The starting design was a 124-residue nanobody that sat against a helix and the neighbouring strands of its target, the ribonuclease P protein component from Bacteroidales.

Target sequence: MLENVGSNTFTKAERLCGKMAISNLMDKGRWGAASHLKYCYLPSGAEKTRILVSVPKRYFKRAVRRNLIKRRIREVYRKNKSLLGDGIYDIMFIYSSPCVMPYTNVEEDIVYILTKIAAR

Starting design: QVQLQESGGGLVQAGGSLRLSCAASGRTDDILAMGWFRQAPGKEREFVAAIILDEGRTYDADSVKGRFAISRDNAKNTVYLQMNSLKPEDTAVYYCAAISLDSTGSVNTPYRYWGQGTQVTVSS

Computed backbone of the complex, before any changes:
């Protein structure tokens, strides 16, 4: 129990929240698309890759559903982040489907995206 | 195709305020984000602020933090830049720009669409 800082499942260090980093991403970020996700990234000087997940309110009015989608994307990312190799990045994922996708479709998209980022 | 039209620029005294508008037309359903950039004579273009339209999240440069605010209307086709406490250093041409979704996945020019610019001049 004590070893699990589990109540703090999303810290500032894991969140892309620094205003300089976000401003750089919005200004100079490299954009791409998978089947159901869009993404934007830049190489980063941080210790770890940081991610931001955006889910449009236009398609999902209820926060519970938006948070489910964000949690799923973060989980899939954590399981697959080794695909980035030694690279450190700031990454924004933008959910681009009007429907809640099955886990396997999210996984396919994240694997594709991480592979594309690592390949440059 | 997206077209962007800025308005609201002009001459203002230091400490004053202006509100810039950017209206988007054309295939606006594909717009992911809109932002403002500025360029003073002899200087590089500088990021000012942006908004991710569907999320409503906004981001601004340190140089304008607390003084400028980007917002959008209910129709999501127009964004505004409220500029307060203006300084002579804010004098520049202000450009609206948009990031649109691209079916081919091109990543080299995320801001594909640009307005013609509107001049803002802050006199001391």
């Amino acid at each position: 129990m004590l070893e699990n800082v589990g109540s703090n499942t999303f810290t500032k260090a894991e969140r892309l929240c620094g205003k300089m980093a976000i401003s750089n991403l919005m200004d100079k970020g490299r954009w791409g698309a998978a089947s159901h996700l869009k993404y934007c990234y830049l190489p980063s000087g941080a210790e770890k890759t940081r991610i931001l997940v955006s889910v449009p309110k236009r398609y999902f009015k209820r926060a519970v559903r938006r948070n489910l989608i964000k949690r799923r994307i973060r989980e899939v990312y954590r399981k697959n982040k080794s695909l980035l190799g030694d690279g450190i990045y700031d990454i924004m994922f933008i959910y681009s489907s009007p429907c809640v996708m099955p886990y396997t479709n999210v996984e396919e998209d994240i694997v594709y995206i991480l592979t594309k980022i690592a390949a440059r | 195709q997206v077209q962007l039209q800025e308005s609201g620029g002009g001459l203002v005294q230091a400490g004053g305020s202006l509100r810039l508008s950017c209206a988007a037309s054309g295939r606006t359903d594909d717009i992911l984000a809109m932002g403002w950039f500025r360029q003073a004579p002899g200087k590089e273009r500088e990021f000012v602020a942006a908004i991710i339209l569907d999320e409503g999240r906004t981001y601004d440069a340190d140089s304008v933090k607390g003084r400028f605010a980007i917002s959008r209307d209910n129709a999501k086709n127009t964004v505004y830049l409220q500029m307060n406490s203006l300084k002579p250093e804010d004098t520049a041409v202000y450009y609206c720009a948009a990031i649109s979704l691209d079916s081919t996945g091109s990543v080299n020019t995320p801001y594909r669409y640009w307005g013609q610019g509107t001049q803002v001049t802050v006199s001391s």

The binder's Phe47, Ala50, Ile52, Tyr59 and Tyr111 gathered around target Met26, while its Leu32, Ile99, Val107 and Pro110 covered target Trp31. All structures and binding effects here were computed, and would need experiments to confirm them. Each mutant was made from the best design so far, called the incumbent.

The first mutant combined Gly105Arg and Asn108Glu in CDR3. Gly105 had grazed target Gly32 and Ala33, and Asn108 had no regular partner. The pair probably left the binder binding more tightly, and both edits were kept. Arg105 only brushed target Arg120 and Glu108 held no lasting contact, so the contacts did not explain the gain.

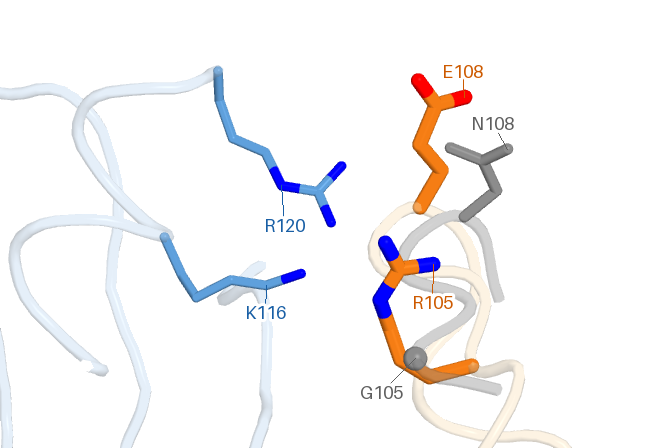
Gly105Arg and Asn108Glu near target Lys116 and Arg120, with the old binder laid onto the new pose, old side chains gray, new ones orange and target residues blue. The close-ups each come from a single predicted structure, whose polar contacts are dashed; the text follows the consensus of the predictions, so the two can differ.

Leu32Val and Tyr111Arg changed a CDR1 leucine lying against target Trp31 and Lys38, and a CDR3 tyrosine that touched target Met26 and hydrogen-bonded to its backbone. Against the incumbent, this mutant ranked lower for predicted binding. Val32 kept both partners while Arg111 kept none, making the lost tyrosine the likelier cause.

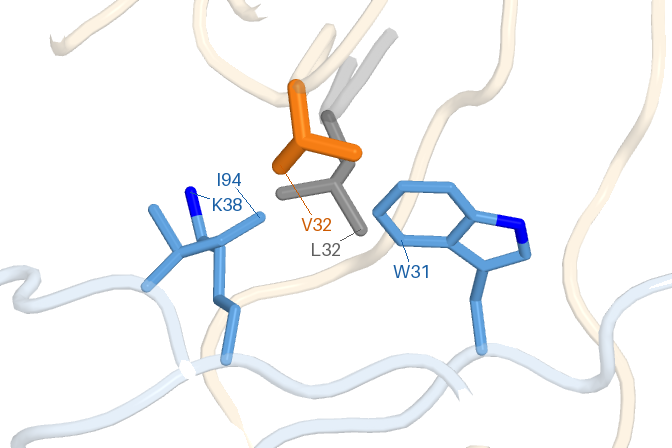
Leu32Val beside target Trp31, Lys38 and Ile94.

Tyr111Asp replaced the same tyrosine, this time with Val107Ile, where the valine had rested on target Arg30 and Arg120. These edits sharply lowered predicted affinity. The binder shifted, Ile107 met target Trp31 and Gly32, and binder positions 47, 50 and 111 all lost target Met26. Both tyrosine replacements suggested that its ring helped secure this patch, though neither was tested alone.

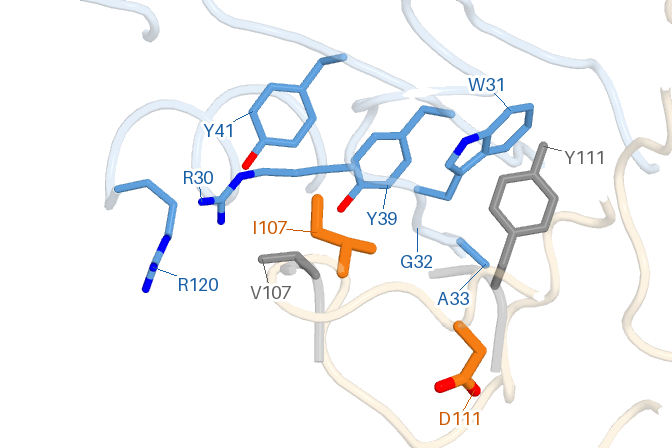
Val107Ile and Tyr111Asp with target Arg30, Trp31, Gly32 and Arg120.

Leu101Asp came with the reversion Arg105Gly. In CDR3, Leu101 had leaned on target Lys38, and Arg105 had skimmed target Arg120. The computed outcome was a loss of binding. Asp101 just reached target Ala33, and Gly105 had no stable contact. A short carboxylate was probably a poor substitute for leucine against the lysine's hydrocarbon stem.

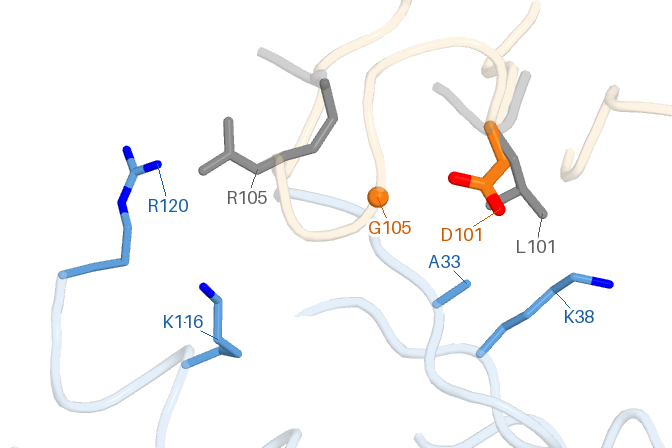
Leu101Asp and Arg105Gly with target Ala33, Lys38, Lys116 and Arg120.

Leu101Ser changed only that leucine beside target Lys38. It probably left the binder holding less tightly. Ser101 found no partner and the pose moved, suggesting that losing nonpolar bulk here was costly even without an added charge.

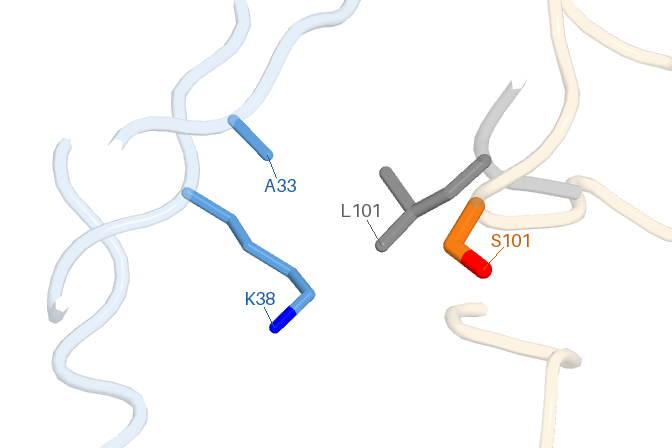
Leu101Ser near target Ala33 and Lys38.

Ile52Ser and Tyr59Lys altered CDR2, where Ile52 had touched target Met26, Trp31 and Ile94, and Tyr59 had covered target Ile22, Met26 and Met92. The mutant ranked far below the incumbent for predicted binding. It could not be placed reliably on the target, plausibly because two polar side chains now faced a hydrophobic surface.

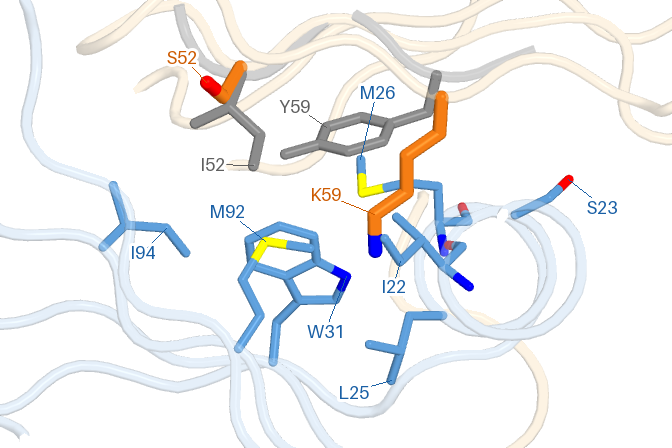
Ile52Ser and Tyr59Lys laid onto the earlier pose, with target Ile22, Met26, Trp31, Met92 and Ile94.

The next mutant paired Tyr59Lys, on the same patch, with Leu53Gly, at a CDR2 residue lacking regular target contact. Predicted affinity fell steeply, and again no dependable pose emerged. The shared lysine was the obvious suspect, although glycine might also have loosened the loop.

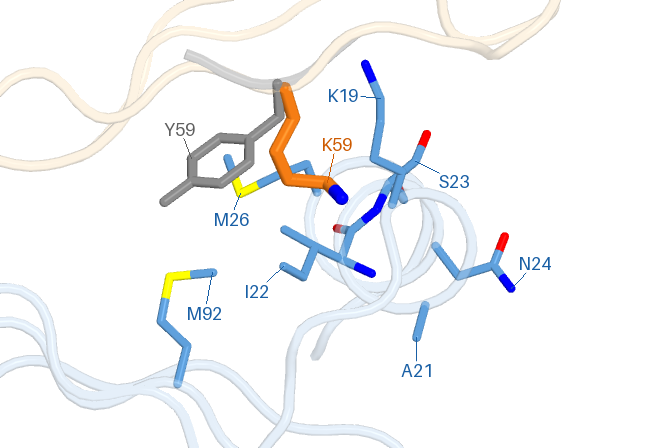
Tyr59Lys laid onto the earlier pose, with target Lys19, Ile22, Met26 and Met92.

Asp54Asn and Glu55Asp changed two CDR2 acids. Asp54 had formed a salt bridge with target Arg58, and Glu55 had hydrogen-bonded to target Ser54. The outcome was a large predicted loss of binding. The pose became uncertain, perhaps because one edit removed a charge and the other shortened a side chain's reach.

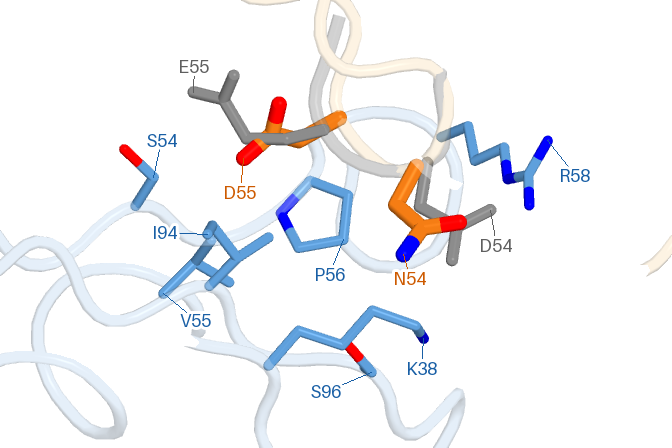
Asp54Asn and Glu55Asp laid onto the earlier pose, with target Ser54, Val55, Pro56 and Arg58.

Asp29Ser replaced a CDR1 residue with no consistent target contact. It was predicted to tighten binding and was carried forward. Ser29 had no partner either, but binder Ala33 now met target Trp31, and binder Glu108 hydrogen-bonded to target Tyr39. The benefit was presumably indirect, through how the loops settled.

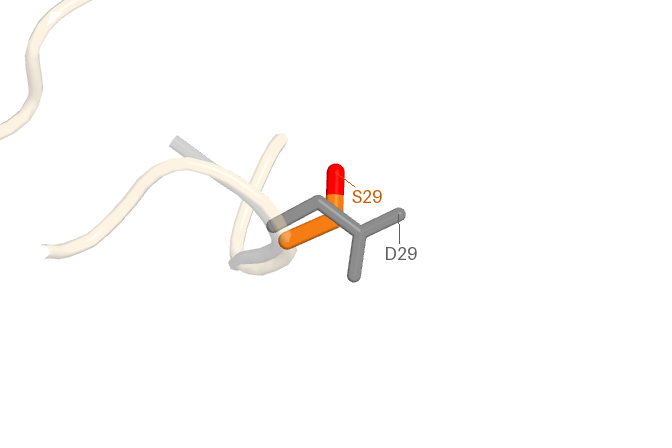
Asp29Ser, with no target residue close enough to draw.

Ile31Leu and Pro110Gly changed a CDR1 residue without a target partner and a CDR3 proline that lightly touched target Gly29, Arg30 and Trp31. The mutant ranked higher for predicted binding and became the incumbent. Leu31 stayed free and Gly110 made only glancing contact, while binder Glu55, Lys65 and Arg105 picked up target Val55, Lys19 and Ala34, respectively. Glycine may have let CDR3 relax, but the edits were not separated.

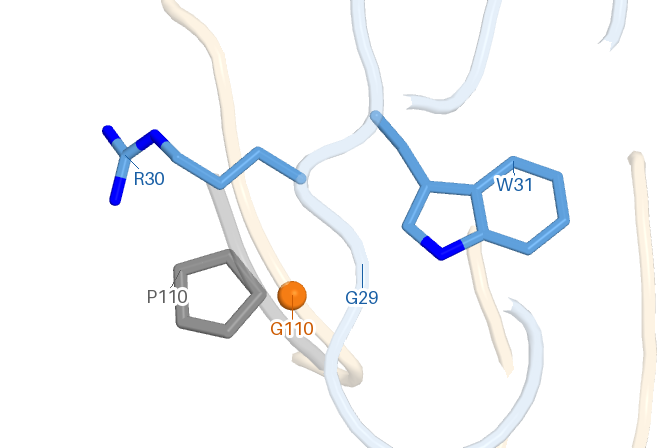
Pro110Gly beside target Gly29, Arg30 and Trp31.

Thr104Pro altered a CDR3 residue that grazed target Ala33. It kept modelled affinity about the same and was not adopted. Pro104 rested on target Ser35, while binder Arg105 traded its contact with target Ala34 for a backbone hydrogen bond to target Ala33. These changes apparently balanced out.

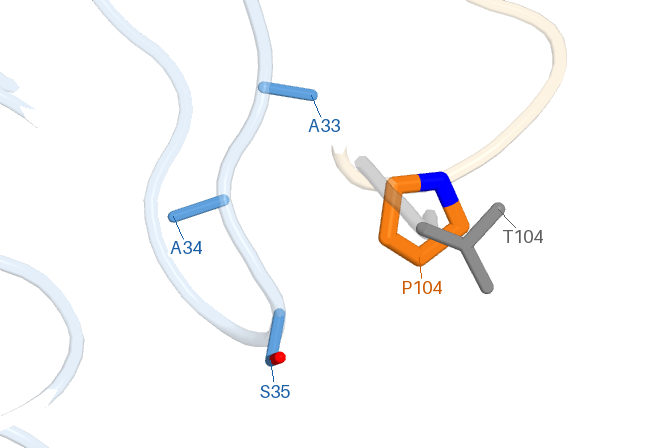
Thr104Pro beside target Ala33, Ala34 and Ser35.

Glu55Lys was combined with Ser103His. Glu55 had engaged target Ser54 and Val55, whereas Ser103 in CDR3 had no regular partner. The computed result was a large loss of binding. His103 only skimmed target Ala33 and Ala34. Lys55 lost the hydrogen bond and sat near target Lys70, so charge repulsion probably added to the cost.

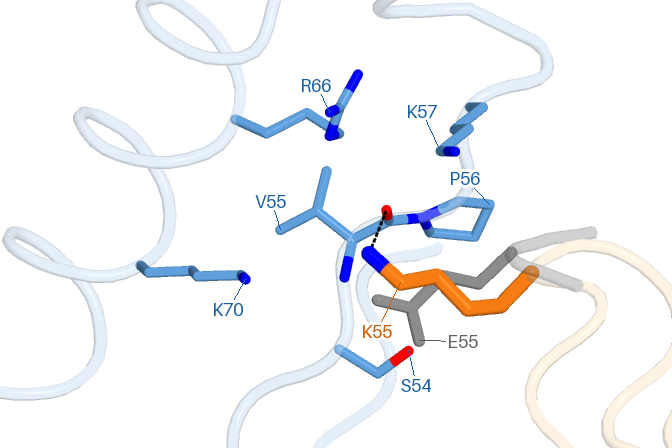
Glu55Lys with target Ser54, Val55, Arg66 and Lys70.

Leu101Trp and Thr109Trp put two large rings into CDR3. Leu101 had fitted against target Trp31, Gly32 and Lys38, and Thr109 had shared a backbone hydrogen bond with target Trp31. The pair probably left binding much weaker. Both sets of contacts vanished, with Trp101 lying on target Ala33 and Trp109 scarcely reaching target Arg30. Either ring may have been too bulky.

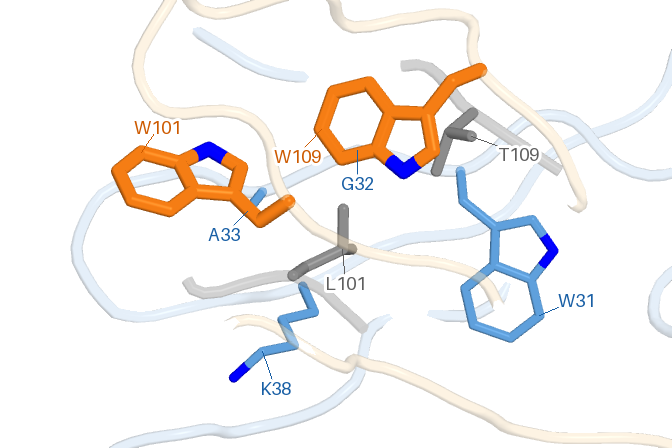
Leu101Trp and Thr109Trp with target Trp31, Gly32, Ala33 and Lys38.

Tyr59Trp enlarged the aromatic residue lying over target Ile22, Met26, Leu52 and Met92. It ranked above the incumbent for predicted binding and was kept. Trp59 retained those partners, and the backbones of binder Asp54 and Asp60 gained hydrogen bonds to target Lys57 and Ser23, respectively. The broader ring likely covered this hydrophobic patch more fully than tyrosine, and far better than lysine.

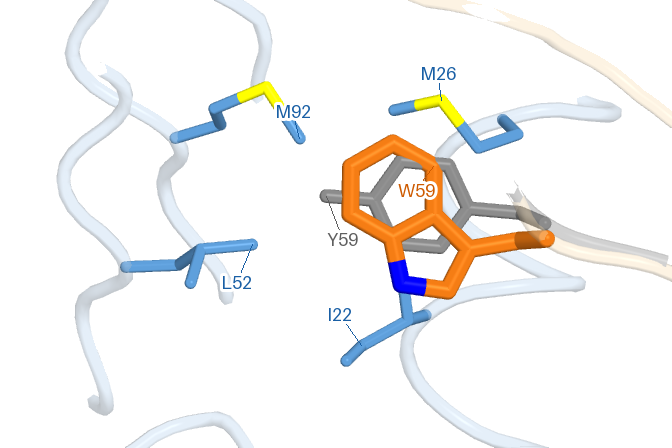
Tyr59Trp against target Ile22, Met26, Leu52 and Met92.

Leu32Tyr replaced the leucine nestled among target Trp31, Lys38 and Ile94. Introducing it greatly lowered predicted affinity. Tyr32 kept target Ile94 and hydrogen-bonded to target Ser54, but the binder moved, losing contacts with target Trp31 and Met26. The ring seemed too long for the original site.

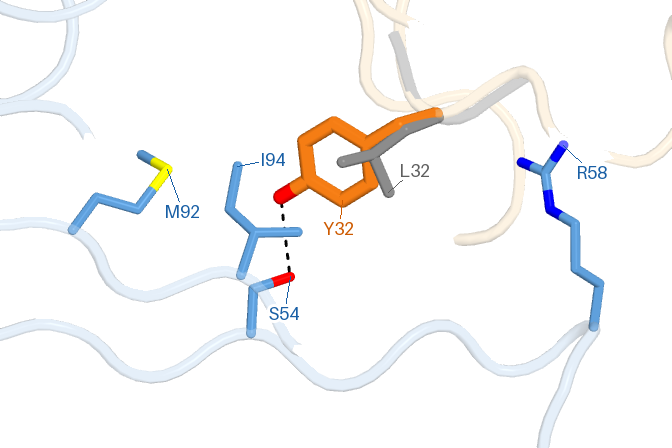
Leu32Tyr with target Ser54, Arg58, Met92 and Ile94, the old binder laid onto the new pose.

Ala33Leu in CDR1 and Ile99Val in CDR3 changed two residues touching target Trp31. The outcome was a predicted loss of binding. Both still reached that ring, but binder Ala50 and Ile52 lost target Met26 and Met92, respectively. Redistributing bulk may have nudged CDR2 away.

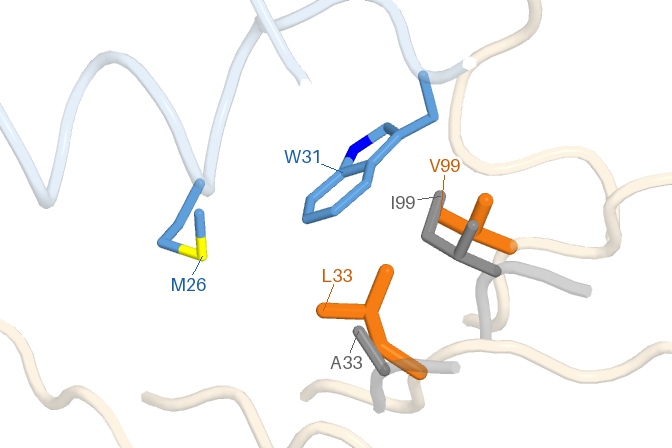
Ala33Leu and Ile99Val with target Met26 and Trp31.

Thr104Pro returned alongside Ser106Glu. Thr104 now had no regular partner, while the backbone of Ser106 hydrogen-bonded to target Lys116. The pair probably weakened binding. Neither new residue held a contact, despite the glutamate's charge. Since the proline alone had been neutral in an earlier incumbent, Ser106Glu was the likelier cause.

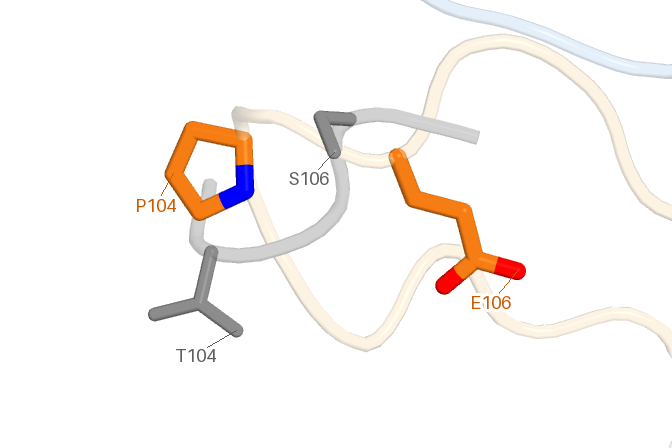
Ser106Glu and Thr104Pro, with no target residue close enough to draw.

Leu32Trp was paired with Ile52His. Leu32 had contacted target Trp31, Lys38 and Ile94, and Ile52 had lain against target Trp31 and Met92. The mutant ranked below the incumbent for predicted binding. In a shifted pose, Trp32 spread over target Met26, Ser54, Met92 and Ile94, while His52 only grazed target Ser54. Neither touched target Trp31, suggesting again that a large ring at position 32 displaced the binder.

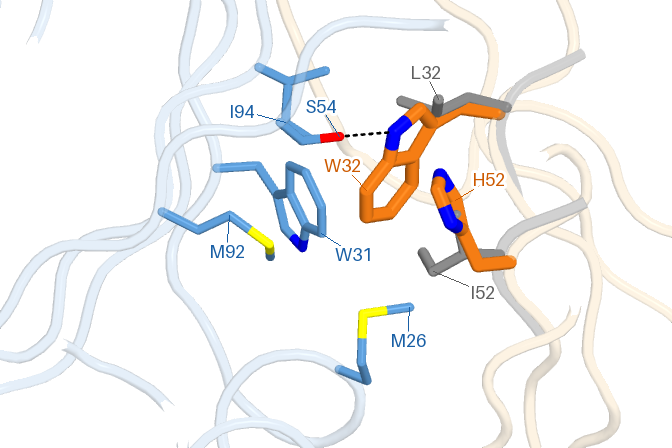
Leu32Trp and Ile52His with target Met26, Trp31, Ser54, Met92 and Ile94, the old binder laid onto the new pose.

The best design overall was the Tyr59Trp mutant, which also carried Asp29Ser, Ile31Leu, Gly105Arg, Asn108Glu and Pro110Gly. It ranked far above the start for predicted binding, with a confidently modelled interface. Its Glu108 had come to form a salt bridge with target Arg30 and hydrogen bonds with target Tyr39 and Tyr41.

Final design: QVQLQESGGGLVQAGGSLRLSCAASGRTSDLLAMGWFRQAPGKEREFVAAIILDEGRTWDADSVKGRFAISRDNAKNTVYLQMNSLKPEDTAVYYCAAISLDSTRSVETGYRYWGQGTQVTVSS

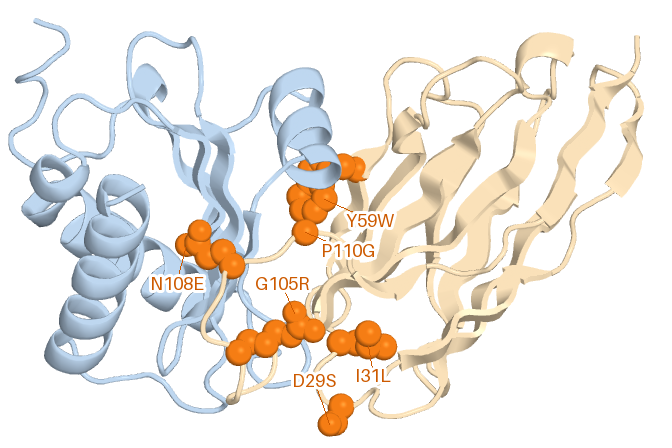
The whole final complex, with the target pale blue, the binder pale orange and side chains that differ from the start as orange spheres.

The predictions favored a close hydrophobic fit around target Met26 and Trp31. On the binder, that meant a broad aromatic at 59, tyrosine at 111, mid-sized aliphatic residues at 32, 52, 99 and 101, and a small residue at 33. Around this core they favored Asp54, Glu55 and Glu108, along with backbone hydrogen bonds from Ser106 and Thr109, though many of these preferences rested on paired edits. The changes to avoid were large rings at 32, 101 or 109, polar or charged replacements in the hydrophobic core, and a positive charge at 55, near target Lys70.